The target is a peptidase A2 domain-containing protein from a Dehalococcoidia bacterium, possibly just one domain of it. Its binding site combines strands and neighbouring loops, with hydrophobic side chains alongside positively charged ones.

Target sequence: MDYKYSKRFDPPAPVVELSICAPLSNASTSSVALVDSGADITVVPEPIISRLRLRRVDSMSASGFGKGVIEATVYSAILGVEGILNPKIYRILSWNEDYALIGRDLLNKLIAVLNGPNEELGLREV

The starting design is a 63-residue minibinder: MTSYKVIVDPFEDEDGNPMADVEIERTTDGDIFKADGTVDLDEAEDLLERAKESGAPYQIIVN

Backbone model:
Amino acid sequence: MDYKYSKRFDPPAPVVELSICAPLSNASTSSVALVDSGADITVVPEPIISRLRLRRVDSMSASGFGKGVIEATVYSAILGVEGILNPKIYRILSWNEDYALIGRDLLNKLIAVLNGPNEELGLREV
Amino acid sequence: MTSYKVIVDPFEDEDGNPMADVEIERTTDGDIFKADGTVDLDEAEDLLERAKESGAPYQIIVN
Repeated sequence: MDYKYSKRFDPPAPVVELSICAPLSNASTSSVALVDSGADITVVPEPIISRLRLRRVDSMSASGFGKGVIEATVYSAILGVEGILNPKIYRILSWNEDYALIGRDLLNKLIAVLNGPNEELGLREV
Repeated sequence: MTSYKVIVDPFEDEDGNPMADVEIERTTDGDIFKADGTVDLDEAEDLLERAKESGAPYQIIVN
């Protein structure tokens, strides 16, 4: 499946809609998610945590947010990408941006093609 | 109108940590949503308690 890069980012960036819901809930939401092979773990905007009432399941040391090593809260959520990734339970982090990062926890289940000249992202589940 | 089915299959991982394979099925007016995953056993037990406290009909299967 091919997705256009988002010009919300400068330069344009590979994004997809990430589906997020709490286990045992009808409530779900989606977020624009940047494909980021440099991220070990998927990260979502903090308002989604409270909106879906996602449960804290752990804490961990995290880095790469421009602030050195921080203590991050780990939440449990069901994540999916429509037509690409079936819903599964993941451990995720949150941050203060209004978009998500899809990390290698999800990306290692996919074939992702970054077609920079055409500003297109290709995603397939293997 | 919403009901849940939660299946928990406990096991130990290669390092001896208590884990569980979990499947969650939500049925709303005949529409079925499924999600699965591998979590630590404490998280699986919390999911079971949440299903019991949800106020919706539920079925729980622990192997």

The binder's first two strands meet the target loop running from Pro23 to Asn26. Its third strand lies against target Ile78 and the stretch from Pro87 to Arg91, while its helix reaches Pro23, Leu24, Arg55, Val57, Ser76 and Arg91. Each candidate mutates the running best, initially the starting design, and is compared with it. All structures and outcomes here are computed, not measured.

## Candidate 1: Y4W

Y4W is predicted to impair binding. On the binder's first strand, Tyr4 hydrogen-bonds to the backbone of target Leu24 and Ser25. Tryptophan rests against both residues but lacks the hydroxyl, and the lost hydrogen bonds probably explain the cost.

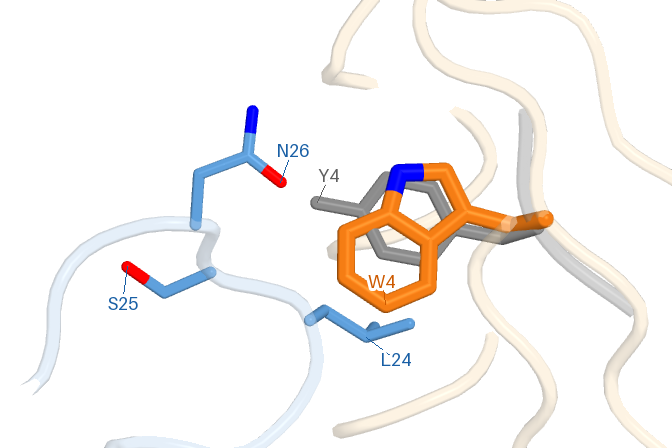
Y4W beside target Leu24, Ser25 and Asn26, with the old side chain gray, the new one orange and target residues blue. These views use one predicted model apiece and draw its polar contacts as dashes; only those that persist from model to model count as bonds in the text.

## Candidate 2: L47F

With L47F, computed binding goes down. Leu47, on the binder's helix, sits against target Pro23 and Leu24. Phenylalanine keeps those contacts and reaches Ile89, while binder Asp46 gains packing against target Arg55. These contacts don't explain the decline.

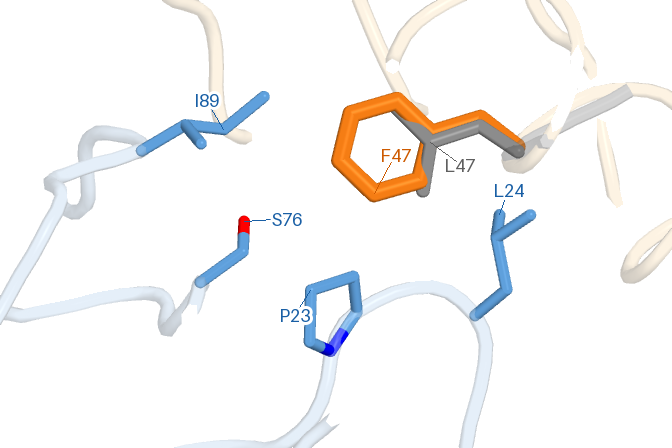
L47F with target Pro23, Leu24, Ser76 and Ile89.

## Candidate 3: T2V/K34R/L47I

T2V/K34R/L47I is predicted to be harmless, but brings no gain and is not kept. Valine gives up binder Thr2's hydrogen bond to target Asn26, and Ile47 retains target Leu24 but loses Pro23. Position 34 only grazes target Pro87 either way. In this combination, the losses seem tolerable.

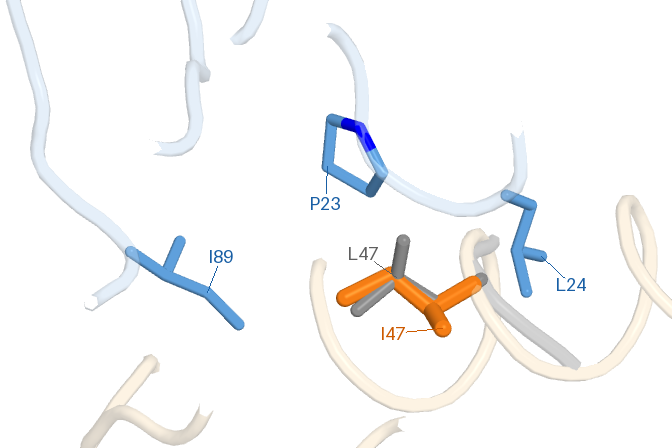
L47I with target Pro23, Leu24 and Ile89.

## Candidate 4: R26F/F33R/D36N

R26F/F33R/D36N is predicted to be very harmful, and the binder can no longer be placed reliably. Previously, binder Arg26 hydrogen-bonds to target Ser25 and Asn26, Phe33 covers target Cys21, Ile78 and Pro87, and Asp36 pairs with target Lys88. Putting a ring by the polar residues and a charge on the hydrophobic patch plausibly suits neither, and asparagine cannot form a salt bridge.

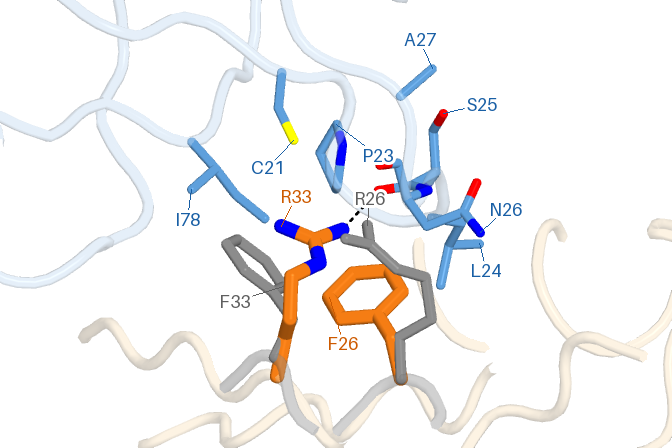
R26F and F33R with target Cys21, Ile78 and the loop around Ser25.

## Candidate 5: R26S

Computed binding falls with R26S. From the binder's second strand, Arg26 hydrogen-bonds to target Asn26 and the Ser25 backbone. Serine, apparently too short, makes no lasting contact. Binder Tyr4 also loses its bond to Ser25, suggesting that the arginine helps organize this corner.

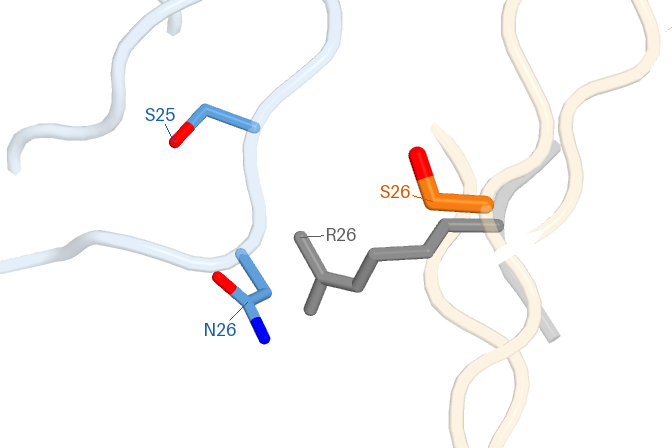
R26S with target Ser25 and Asn26.

## Candidate 6: A51G

A51G is predicted to be harmful. The methyl group of binder Ala51 touches target Leu24, which glycine hardly reaches. Glycine also tends to destabilize helices, so either lost packing or a looser helix could be responsible.

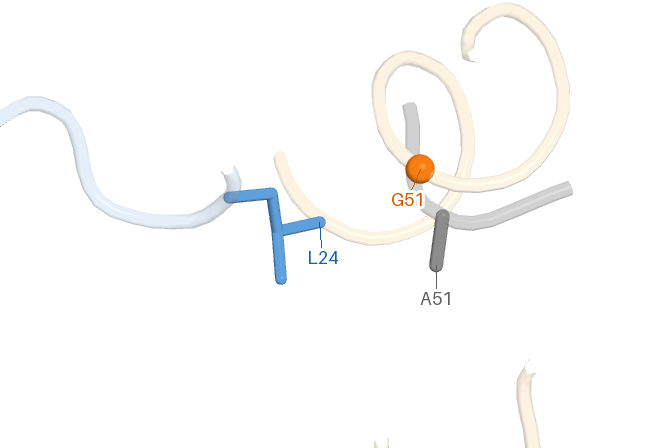
A51G with target Leu24.

## Candidate 7: F33I

F33I lowers computed binding. On the binder's third strand, the Phe33 ring spans target Cys21, Ile78 and Pro87, whereas isoleucine holds on to none of them. Being hydrophobic seems insufficient here without the ring's reach and shape.

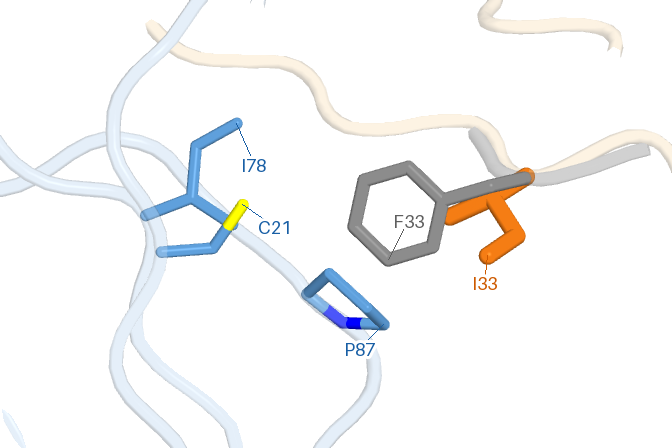
F33I with target Cys21, Ile78 and Pro87.

## Candidate 8: V39T/D40Q/E43D

V39T/D40Q/E43D is predicted to impair binding severely, leaving no trustworthy model of the complex. In the running best, binder Asp40 and Glu43 form salt bridges with target Arg91, while Val39 only brushes target Ile89. Neutralizing one acid and shortening the other may loosen the hold on Arg91, though the mutations' effects cannot be separated.

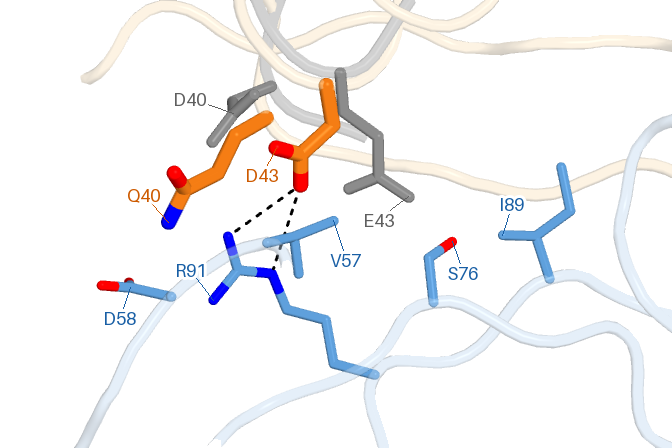
E43D and D40Q with target Val57, Ser76, Ile89 and Arg91.

## Candidate 9: Y4W/K34R/R50Q

Y4W/K34R/R50Q is predicted to improve binding and becomes the running best. Binder Trp4 again lies against target Leu24 and Ser25 without tyrosine's hydrogen bonds, and Arg34 scarcely meets target Pro87. On the helix, Arg50 sits close to the similarly charged target Arg55. Its neutral replacement, glutamine, contacts both Arg55 and Leu24.

Relief of charge repulsion is a plausible explanation, given that Y4W alone lowers computed binding. However, R50Q is never tested alone, so the gain belongs to the combination.

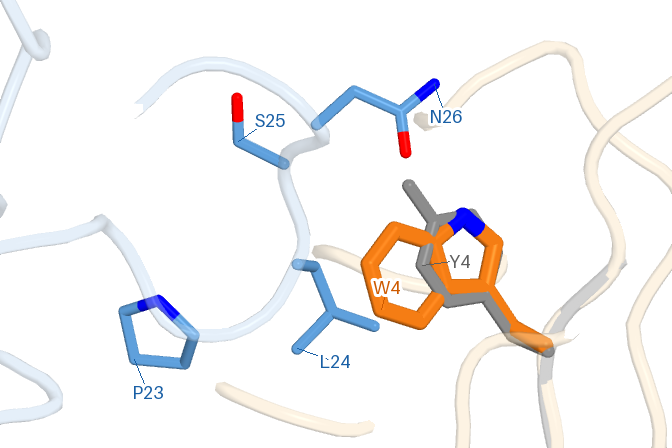
Y4W with target Pro23, Leu24, Ser25 and Asn26.

## Candidate 10: W4S/G37Y/V39F

Computed binding drops sharply with W4S/G37Y/V39F, and the binder's position becomes uncertain. Serine removes the ring that meets target Leu24 and Ser25. Binder Gly37 and Val39, on the third strand, only skim target Ile89, but slight contact need not mean spare room, and aromatic replacements may crowd the strand.

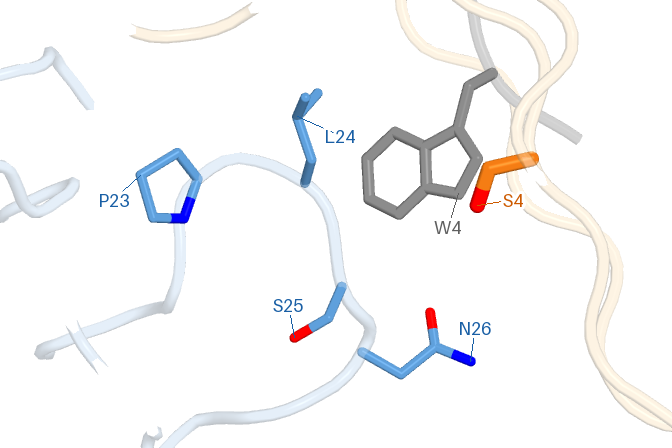
W4S with the target loop from Pro23 to Asn26.

## Candidate 11: W4S/R26T/D40W

W4S/R26T/D40W is predicted to do serious harm. Binder Ser4 and Thr26 just reach target Leu24, giving up the larger residues' hold on the loop, and Trp40 loses the salt bridge to target Arg91.

Unchanged binder residues suffer too. Thr2 and Glu43 lose their hydrogen bonds to target Asn26 and Ser76, respectively, and Ile24 leaves target Pro23. This suggests a shift across the interface.

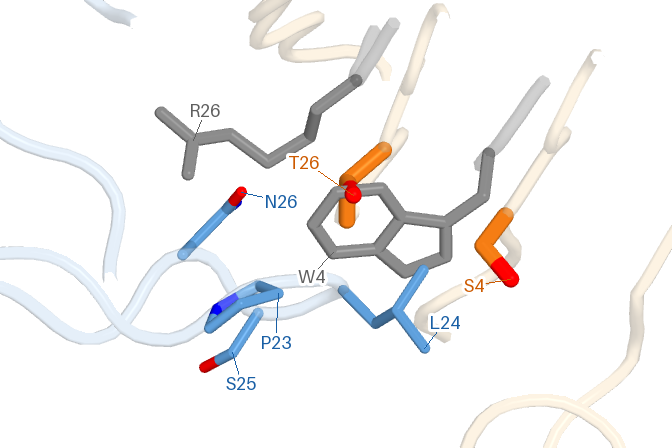
W4S and R26T with target Pro23, Leu24, Ser25 and Asn26.

## Candidate 12: I24V/E43M/L47M

With I24V/E43M/L47M, computed binding goes far down and no dependable arrangement emerges. Binder Ile24 and Leu47 both ordinarily touch target Pro23, so changing them together may disturb that packing. Methionine also cannot reproduce binder Glu43's salt bridge to target Arg91. Any of the mutations could contribute.

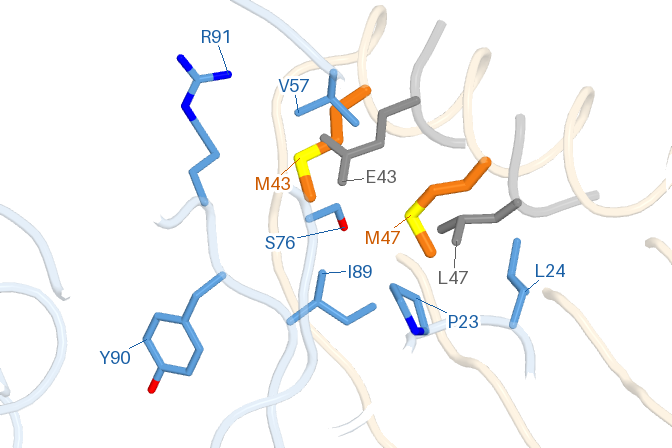
E43M and L47M with target Pro23, Leu24, Val57, Ser76 and Arg91.

## Candidate 13: F33Y/D36K/A51V

F33Y/D36K/A51V is predicted to impair binding greatly, with a complex too uncertain to show new contacts. Replacing binder Asp36 with lysine could turn attraction to target Lys88 into repulsion. Tyr33 also adds a hydroxyl where the ring meets target Ile78 and Pro87, and Val51 is less suited to a helix than alanine.

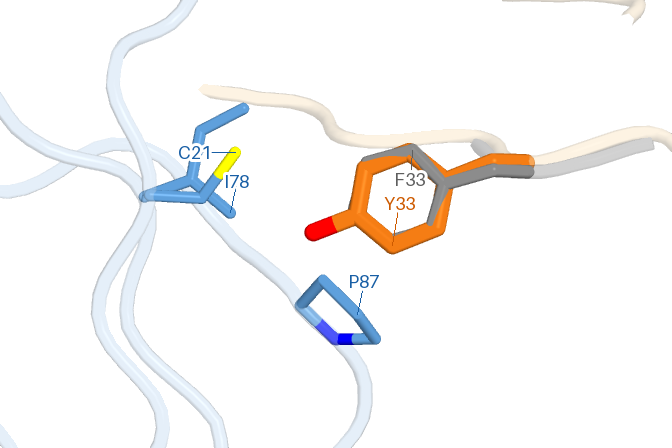
F33Y with target Cys21, Ile78 and Pro87.

## Candidate 14: R26T/T28Y/L47Q

R26T/T28Y/L47Q sends computed binding steeply down, and how the binder would sit is unclear. It removes the binder arginine that bonds to target Ser25, enlarges a residue at the fringe of target Asn26, and makes position 47 polar beside target Pro23 and Leu24. Lost reach and mismatched polarity may both matter.

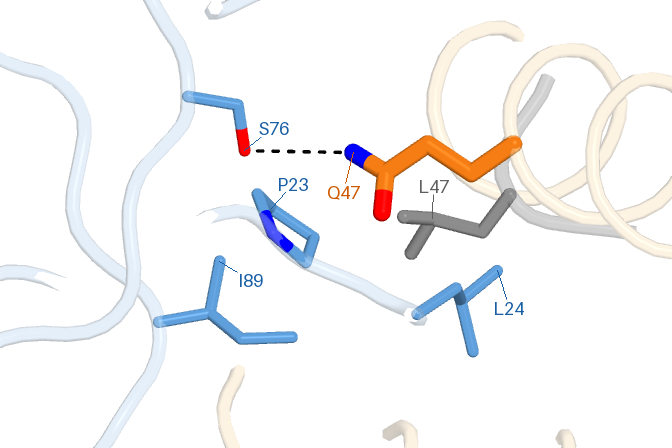
L47Q with target Pro23, Leu24, Ser76 and Ile89.

## Candidate 15: L47F

L47F is predicted to be helpful this time and joins the running best. The binder's new ring keeps leucine's contacts with target Pro23 and Leu24 and adds Ile89, linking hydrophobic surfaces on a loop and a strand.

The same mutation reaches the same residues in candidate 2, with the opposite outcome. The binder now carries Y4W/K34R/R50Q, so the surroundings evidently matter. Gln50, about a helical turn away, might accommodate the ring better than arginine, but the contacts don't establish this.

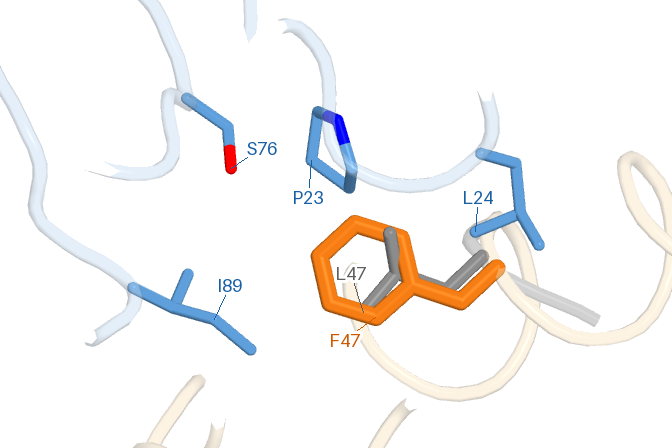
L47F among target Pro23, Leu24, Ser76 and Ile89.

## Candidate 16: M19K

M19K leaves computed binding about the same and is not carried forward. Neither side chain at this position on the binder's second strand consistently touches the target, which probably explains the indifference.

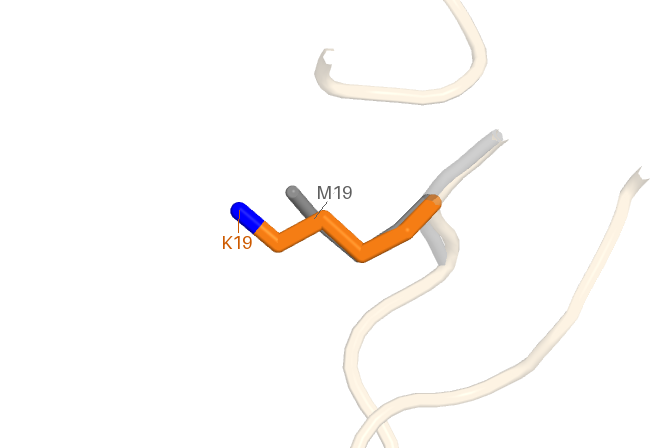
M19K, with no target residue near enough to draw.

## Candidate 17: E43D

E43D is predicted to impair binding. Glu43, on the binder's helix, touches target Val57, hydrogen-bonds to Ser76 and pairs with Arg91. The shorter aspartate keeps only the salt bridge, and binder Phe33 loses target Cys21.

Binder Val39, Phe47 and Ala51 gain contact with target Ile89, Ser76 and Leu24, respectively, without making up the difference. Length seems to matter here as well as charge.

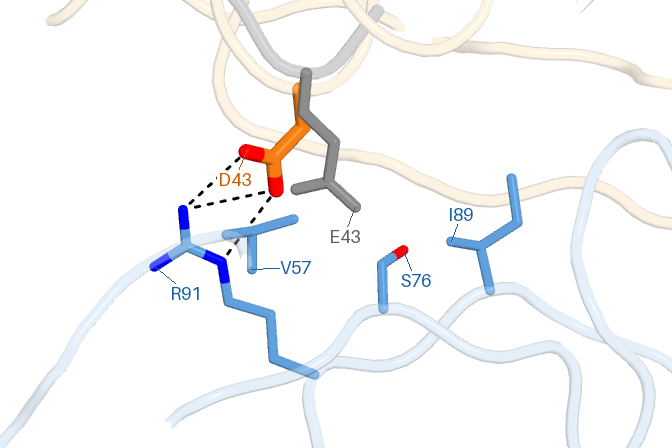
E43D with target Val57, Ser76, Ile89 and Arg91.

## Candidate 18: I24V

I24V causes a large fall in computed binding. On the binder's second strand, Ile24 now fits against target Pro23 and Leu24, while valine reaches only Leu24. So large a penalty for removing one carbon suggests that a close fit to Pro23 is important.

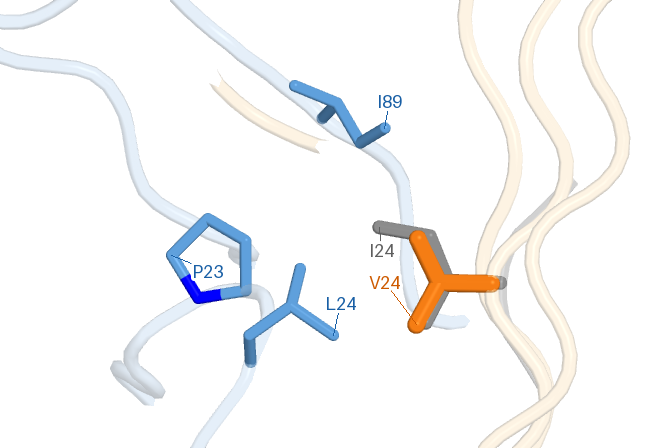
I24V with target Pro23, Leu24 and Ile89.

## Candidate 19: I24Q/V39F/F47M

I24Q/V39F/F47M is predicted to be highly harmful and yields no convincing bound structure. Binder position 24 turns polar beside target Pro23 and Leu24, position 39 grows near target Ile89, and position 47 loses its ring. Together these probably disrupt the hydrophobic cluster.

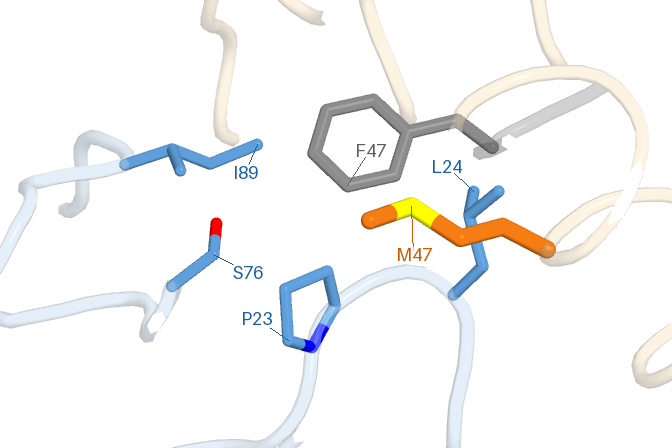
F47M with target Pro23, Leu24, Ser76 and Ile89.

## What this target wants

The best design overall is candidate 15, which carries Y4W/K34R/L47F/R50Q. It is predicted to bind far better than the start, and its interface is modelled with confidence.

Final sequence: MTSWKVIVDPFEDEDGNPMADVEIERTTDGDIFRADGTVDLDEAEDFLEQAKESGAPYQIIVN

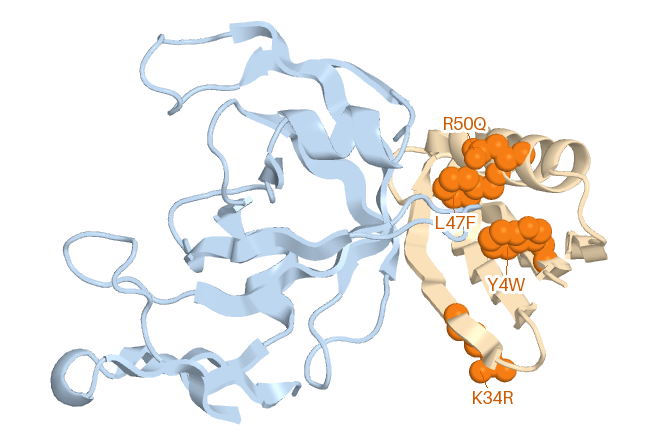
The final complex, with the target pale blue, the binder pale orange and side chains that differ from the start as orange spheres.

The predictions favor closely fitted hydrophobic side chains around target Pro23, Leu24 and Ile89. Binder Ile24 and Phe47 supply them, with Val22 also touching Ile89, although phenylalanine beats leucine only in the design carrying Y4W/K34R/R50Q. Binder Phe33 and Ala35 cover target Ile78 and Pro87, and position 33 prefers the ring to isoleucine.

At the target's Ser25 and Asn26, the models favor a long hydrogen-bond donor, binder Arg26. An aromatic residue at binder position 4 lies against the same loop. The final design has tryptophan there, but tyrosine does better in the only direct comparison.

The target's positive charges are met by acids: binder Asp36 pairs with Lys88, Asp40 and Glu43 with Arg91, and Asp46 with Arg55. Neutral Gln50 also sits by Arg55, in place of a like charge.

The predictions argue most directly against shortening binder Ile24, Arg26 or Glu43, removing the Phe33 ring, or putting glycine at position 51. More tentatively, since the evidence comes from combined mutations, they discourage polar side chains on the hydrophobic patches and positive charges facing the target's lysine and arginines.